# Interface edits in a minibinder against a DUF3558 domain-containing protein

The target was a DUF3558 domain-containing protein from Micromonosporaceae. Its site centered on strands bearing small hydrophobic side chains and an aspartate, bordered by acidic loops.

Target sequence: MRSRLFALGAAVALLALAGCTDKEADAATLPPVQIVQQPAASAGGACILWDYAFIEEKLGVKFNVAAADQIDDTSTCVVQTERDDWPYLALSVVESTKADADLFTEELTPKKATKVKGLGKAGYRLISKATGGHGPTVEIGWLSEAAQLQTLRFTFAKEASGDDVKQMSPKLLSLAKAMDTTGG

Starting 92-residue binder: GLRMAFTPALRAAFKAFMRDVLGEQADYLTDEELDEIAAEGDMDFFFDELRKVLPDERELDYALALLRKYFGPGIAQLLVRHLRHYFDRRNR

This is the structural model for those sequences.
Amino acid sequence: MRSRLFALGAAVALLALAGCTDKEADAATLPPVQIVQQPAASAGGACILWDYAFIEEKLGVKFNVAAADQIDDTSTCVVQTERDDWPYLALSVVESTKADADLFTEELTPKKATKVKGLGKAGYRLISKATGGHGPTVEIGWLSEAAQLQTLRFTFAKEASGDDVKQMSPKLLSLAKAMDTTGG
Amino acid sequence: GLRMAFTPALRAAFKAFMRDVLGEQADYLTDEELDEIAAEGDMDFFFDELRKVLPDERELDYALALLRKYFGPGIAQLLVRHLRHYFDRRNR
Repeated sequence: MRSRLFALGAAVALLALAGCTDKEADAATLPPVQIVQQPAASAGGACILWDYAFIEEKLGVKFNVAAADQIDDTSTCVVQTERDDWPYLALSVVESTKADADLFTEELTPKKATKVKGLGKAGYRLISKATGGHGPTVEIGWLSEAAQLQTLRFTFAKEASGDDVKQMSPKLLSLAKAMDTTGG
Repeated sequence: GLRMAFTPALRAAFKAFMRDVLGEQADYLTDEELDEIAAEGDMDFFFDELRKVLPDERELDYALALLRKYFGPGIAQLLVRHLRHYFDRRNR
């Protein structure tokens, strides 16, 4: 395994040196090498739709680590805390679907979910018990007026209580509604 | 695209991952070079290069396990999915 990554290590080092090369005079005034905590939006993608303060206001949880990706038509942002791996929060947005409210309700809403009013064209809430390697989840999914599929999922540590879930459920729905009205 | 909004803890996790996944080849990278890669935040290039040196599923599974080892479950699930996406695309 390790020896097969030699080309990657050399390529990554070359790119870092070549892409960051300043003129020789600039080397004596090097910028700080440490990374100051960055806002969630600096990860781009779906992470631009919120910030840590907005999430904390709605959920009472202070996140400070974020990552985002874009694969095909799906953009995802995950936030967590650097001190604890749990809980974490994920937002996914699927761009420009052909789904309408009926298709969303019949095919894209999990069977055990409850329907949610006042959230896009159609929405649901799903609470799942702890399983495998993680704790309970609260998931809000909806079809926006712009025909985007949006999913907001809060995942607890295994040790979370039913009361923790009950308290988070309405807060997560409030966050989803606030995000839906701001249009992202 | 794949980007991370680094903190000192996330940067340390990334550097530890890079040292383990690169093995002995990590000896050719200084701590400052690893910091520069982390400071860019652009993981797409790194994962695209990483997938080129993973010859099969066994080697991919090892890299995925390292992602789960060094990152929290939320970040790890995103990174795992993204690396697999790049790995699967090389076979087109």

In the starting model, the binder's first strand paired with the backbone of target Ala68 and Gln70, and its sixth helix lay across the target's strands. Other binder helices met the target's N-terminal helix. All structures and binding outcomes here were computed, with no affinity measurements behind them.

## p.Arg3Tyr

The p.Arg3Tyr edit was predicted to destabilize the starting complex. In the binder's first strand, Arg3 had rested against target Ala43 and paired with the backbone of target Ala68. Tyrosine only grazed them and the binder shifted, suggesting that the ring disturbed strand pairing.

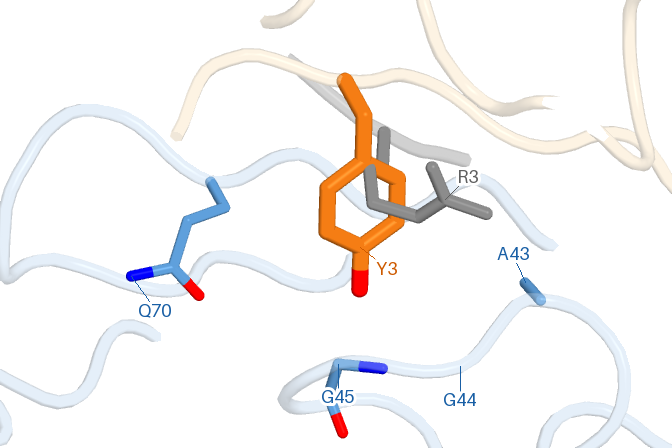
p.Arg3Tyr near target Ala43 and Gln70, with the old binder overlaid on the new pose (old side chain gray, new orange, target residues blue). Dashes in these pictures mark polar contacts in a single prediction; a bond that most other predictions lack is treated as absent in the text.

## p.Met4His + p.Leu22Ile

Predicted binding was reduced by p.Met4His + p.Leu22Ile. Binder strand position 4 lost its packing against target Ala67, and first-helix position 22 lost target Leu5 and Leu8. The binder moved and its first strand became unpaired. Poorer hydrophobic fit at either position could have been responsible.

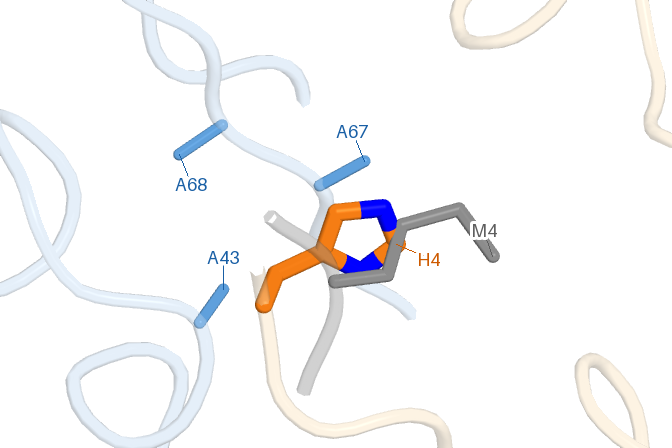
p.Met4His near target Ala43, Ala67 and Ala68, with the old binder overlaid on the new pose.

## p.Leu78Lys

With p.Leu78Lys, predicted binding was greatly reduced. From the binder's sixth helix, Leu78 had covered target Ala67, Ala68, Asp69, Thr76 and Val78. The lysine design could not be placed reliably, plausibly because burying a charge on this largely nonpolar patch was too costly.

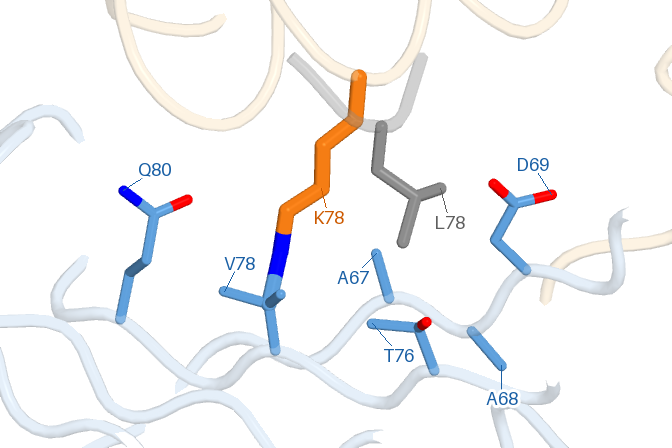
p.Leu78Lys with target Ala67, Asp69, Thr76 and Val78.

## p.Arg3Phe + p.Ala38Val

Together, p.Arg3Phe + p.Ala38Val were predicted to destabilize the complex. Binder Phe3 retained arginine's contacts with target Ala43 and Ala68, and third-helix position 38 had no persistent contact before or after. Packing against target Ala66, Val12 and Asp69 was lost elsewhere, but the edited residues' own contacts did not explain the result.

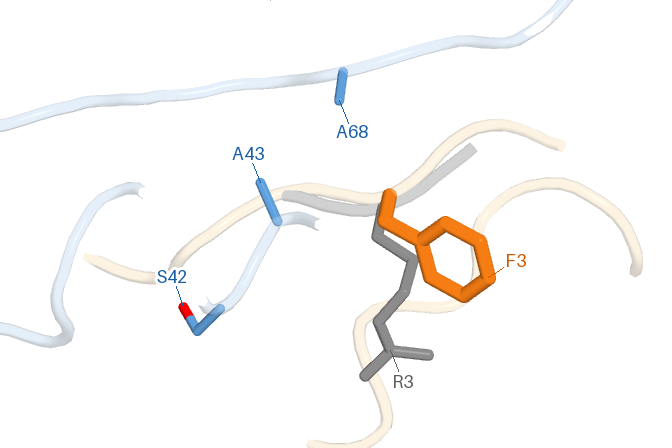
p.Arg3Phe with target Ser42, Ala43 and Ala68.

## p.Arg11Pro + p.Leu78Glu

The p.Arg11Pro + p.Leu78Glu design showed sharply reduced predicted binding. Binder Arg11 had only brushed target Val33, whereas Leu78 had sat on the strands, and no dependable arrangement emerged after editing. Glutamate may have been repelled by target Asp69, and proline may have disrupted the binder's first helix.

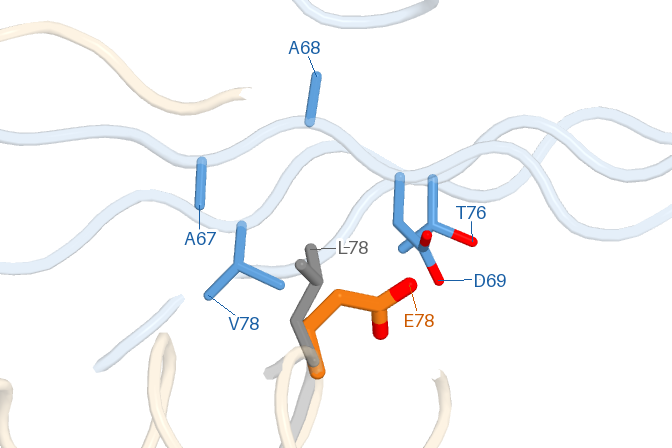
p.Leu78Glu with target Ala67, Asp69 and Val78.

## p.Leu78Gln + p.His82Phe

Combining p.Leu78Gln + p.His82Phe reduced predicted binding. In a different pose, binder Gln78 hydrogen-bonded to target Asp69 and the backbone of Ala67 and Thr76. One helical turn along, binder Phe82 still lay against target Asp69 and Ile71 but lacked histidine's hydrogen bond. The new polar contacts apparently did not make up for what was lost.

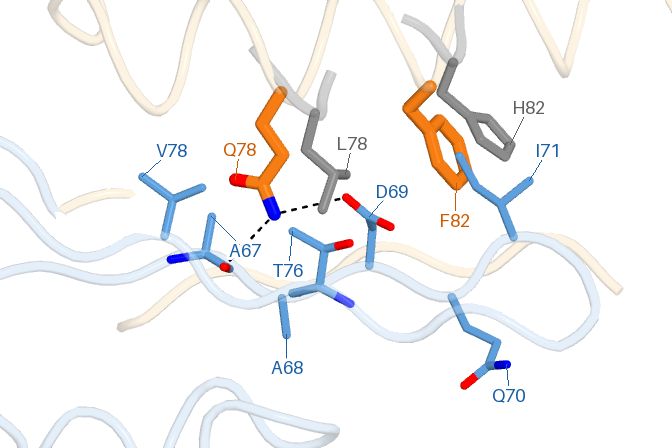
p.Leu78Gln + p.His82Phe near target Ala67, Asp69, Ile71 and Thr76, with the old binder overlaid on the new pose.

## p.His82Lys

The single edit p.His82Lys was predicted to destabilize the complex. Lysine replaced the hydrogen bond to target Asp69 with a salt bridge but gave up packing against target Ile71. Histidine may have suited this spot by providing both a ring and a hydrogen bond, which neither lysine nor phenylalanine could do.

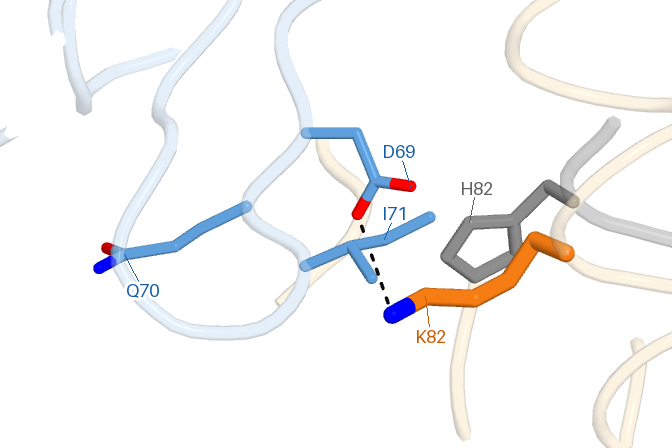
p.His82Lys with target Asp69, Gln70 and Ile71.

## p.Ile75Lys

Predicted binding fell steeply with p.Ile75Lys. In the binder's sixth helix, Ile75 had nestled among target Val65, Ala66, Ala67, Val78 and Gln80. The edited binder had no trustworthy placement, consistent with a mostly hydrophobic surface accommodating a charge poorly.

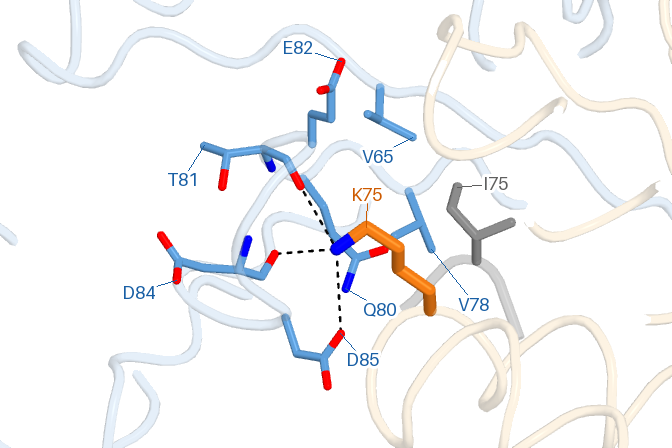
p.Ile75Lys with target Val65, Val78 and Gln80.

## p.Leu2Trp + p.Arg3Val

The pair p.Leu2Trp + p.Arg3Val was predicted to destabilize the complex severely. Binder Leu2 had leaned on target Asp69, next to the backbone pairing made by binder Arg3. The new binding geometry was uncertain. Tryptophan's bulk or the loss of arginine's long side chain could have unsettled the strand.

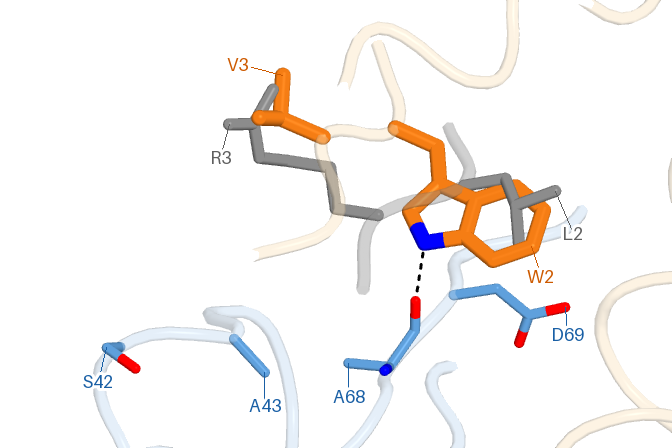
p.Leu2Trp + p.Arg3Val with target Ala43, Ala68 and Asp69.

## p.Leu78Asn + p.Arg81His

For p.Leu78Asn + p.Arg81His, predicted binding was greatly reduced. The edits removed both the hydrophobic binder Leu78 and the salt bridge from binder Arg81 to target Asp69, and left no reliable pose. The result fitted the other polar replacements of Leu78, although the two edits were not separated.

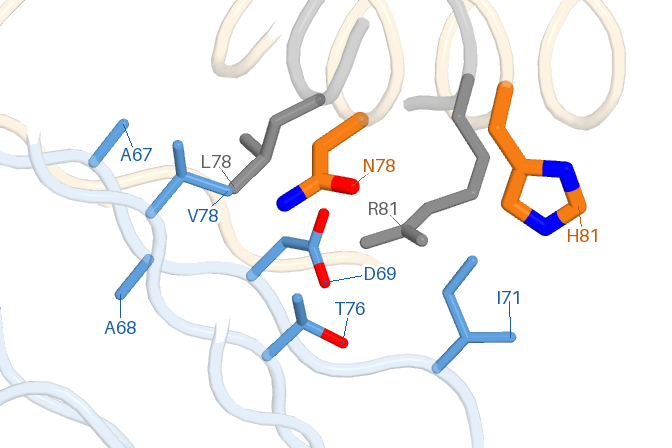
p.Leu78Asn + p.Arg81His with target Asp69, Ile71, Thr76 and Val78.

## p.Asp20Tyr + p.Pro73Glu

Strong destabilization was predicted for p.Asp20Tyr + p.Pro73Glu. Binder Asp20, in the first helix, had no lasting target contact, while Pro73, in the sixth, had fitted against target Asp85, Trp86 and Tyr88. The new design's position was unresolved. Glutamate beside an acidic, aromatic patch seemed the likelier cause, but was not tested alone.

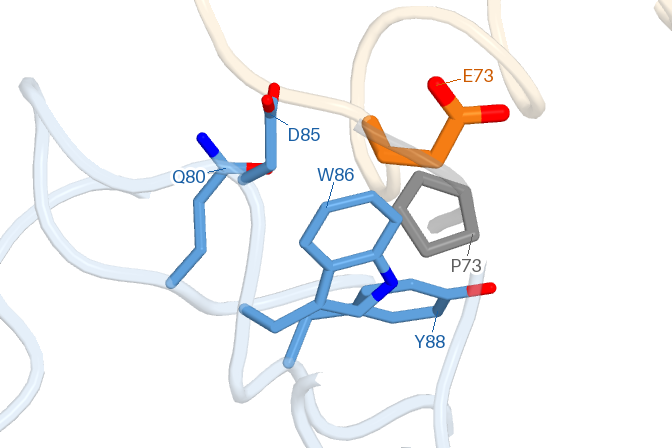
p.Pro73Glu with target Asp85, Trp86 and Tyr88.

## p.Arg81Asp

The p.Arg81Asp edit was predicted to stabilize the complex, and this design replaced the starting binder as the current lead. Sixth-helix Arg81 had formed a salt bridge with target Asp69, hydrogen-bonded to Thr76 and lain against Ile71. Aspartate merely skimmed Ile71.

Elsewhere, binder Arg89 gained a salt bridge with target Asp72, which may have helped, but binder Asp44 came near the like-charged target Asp69. The contacts did not fully explain the gain.

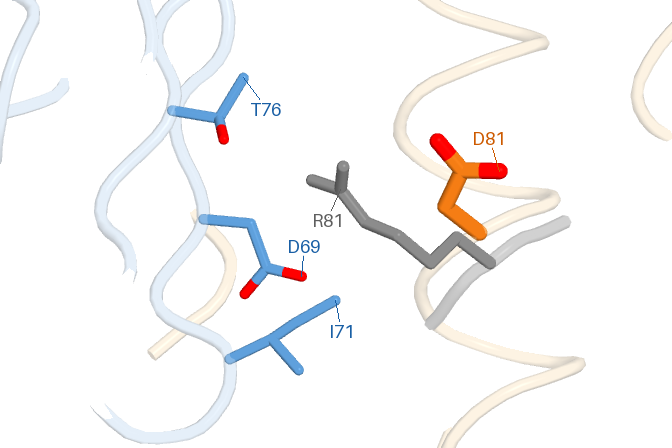
p.Arg81Asp with target Asp69, Ile71 and Thr76.

## p.Ala5Gln + p.Ala9Arg

Adding p.Ala5Gln + p.Ala9Arg improved predicted binding, and both edits joined p.Arg81Asp in the current lead. In the loop after the binder's first strand, Gln5 kept alanine's backbone pairing and packing with target Ala66. It added hydrogen bonds to target Ser42 and Tyr52 and to the backbone of Pro39 and Ala66, as an amide that both donates and accepts can do.

In the binder's first helix, Ala9 had scarcely reached target Glu82. Arg9 hydrogen-bonded to that residue's backbone and formed a salt bridge with target Asp85, complementing the acidic loop. The pose shifted, and either edit or both could have supplied the gain.

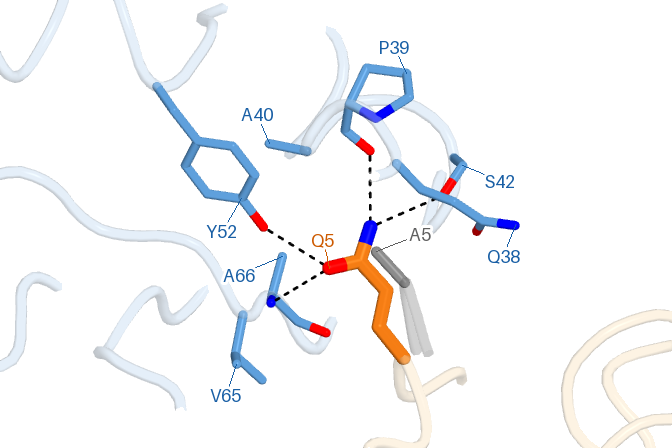
p.Ala5Gln with target Pro39, Ser42, Tyr52 and Ala66.

## p.Leu2Asp

Relative to the current lead, p.Leu2Asp greatly reduced predicted binding. Binder Leu2 had engaged target Asp69 through packing and a backbone hydrogen bond. Aspartate made only glancing contact with target Gln70, Ile71 and Asp72 in a different pose. Lost packing and repulsion from the target's aspartates were plausible causes.

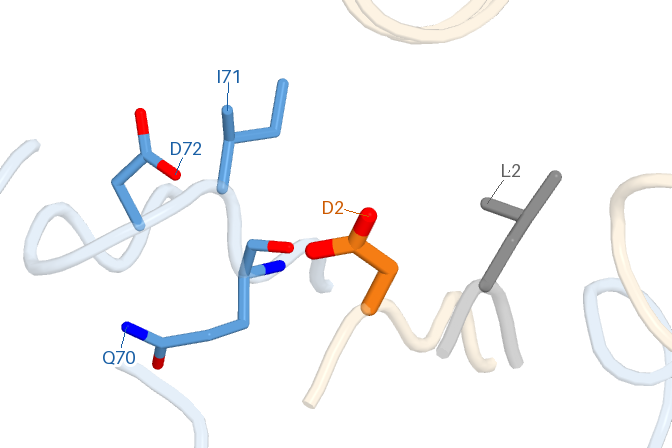
p.Leu2Asp near target Gln70, Ile71 and Asp72, with the old binder overlaid on the new pose.

## p.Leu50Asn + p.Asp81Thr

The p.Leu50Asn + p.Asp81Thr edits were predicted to destabilize the complex strongly. Binder Leu50, in the fourth helix, had no sustained target contact in the current lead, and asparagine only brushed target Phe6 and Ala7. Binder position 81 still hardly met target Ile71. These contacts did not account for the drop, though losing leucine might have loosened the binder's own fold.

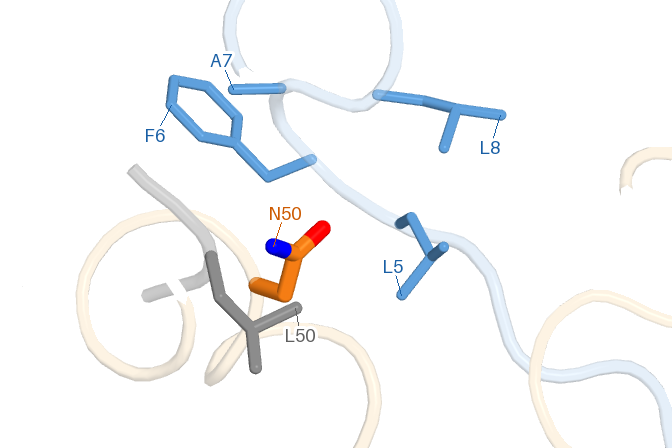
p.Leu50Asn with target Leu5, Phe6, Ala7 and Leu8.

## p.Lys15Phe

Predicted binding was essentially unchanged by p.Lys15Phe, which was not carried forward. Neither side chain at this first-helix binder position held a target contact. A shift in pose added packing against target Arg4, Leu5 and Leu8 without evident benefit.

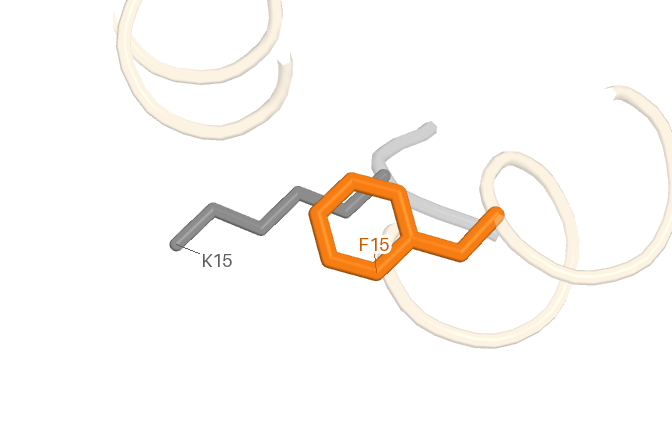
p.Lys15Phe, with no target residue near enough to be drawn.

## p.Phe45Glu + p.Val80Ala

The p.Phe45Glu + p.Val80Ala design left predicted binding about the same, and the current lead was retained. These positions, in the binder's fourth and sixth helices, did not consistently touch the target before or after editing, which probably explained their tolerance despite a shift in pose.

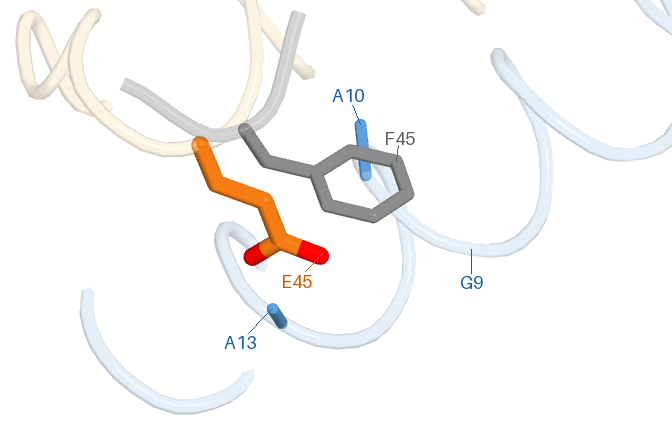
p.Phe45Glu near target Gly9, Ala10 and Ala13, with the old binder overlaid on the new pose.

## p.Ala5Gln + p.Ala9Arg + p.Arg81Asp

The best design overall carried these three edits. Its predicted binding was greatly improved over the start, and its interface was modelled with confidence.

Final sequence: GLRMQFTPRLRAAFKAFMRDVLGEQADYLTDEELDEIAAEGDMDFFFDELRKVLPDERELDYALALLRKYFGPGIAQLLVDHLRHYFDRRNR

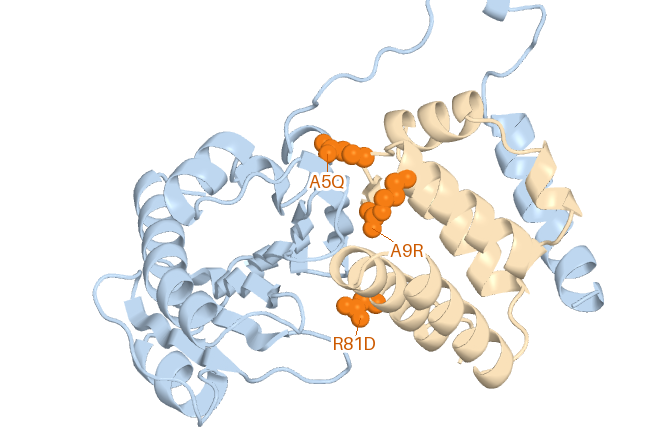
The final complex, with the target pale blue, the binder pale orange and side chains that differ from the start as orange spheres.

## What the target wanted from a binder

The predictions favored a helix presenting nonpolar side chains to the target: binder Ile75 and Leu78 on the strands around target Ala67, and binder Pro73 against target Trp86 and Tyr88. Binder His82 was preferred for hydrogen bonding to target Asp69. They also favored a paired binder strand retaining Leu2, Arg3 and Met4.

Around this core, the predictions favored a hydrogen-bonding glutamine at binder position 5 together with arginine at 9, facing the acidic loop. Aspartate outperformed arginine at binder position 81 for unclear reasons, so a salt bridge to target Asp69 was no guarantee of better predicted binding. The best design had no steady contact with the target's N-terminal helix.

The predictions argued most clearly against lysine at binder positions 75 and 78 and aspartate at 2, and less strongly against tyrosine at 3 and lysine at 82. Paired edits also suggested avoiding other polar residues at 78, glutamate at 73, and the combination of asparagine at 50 with threonine at 81.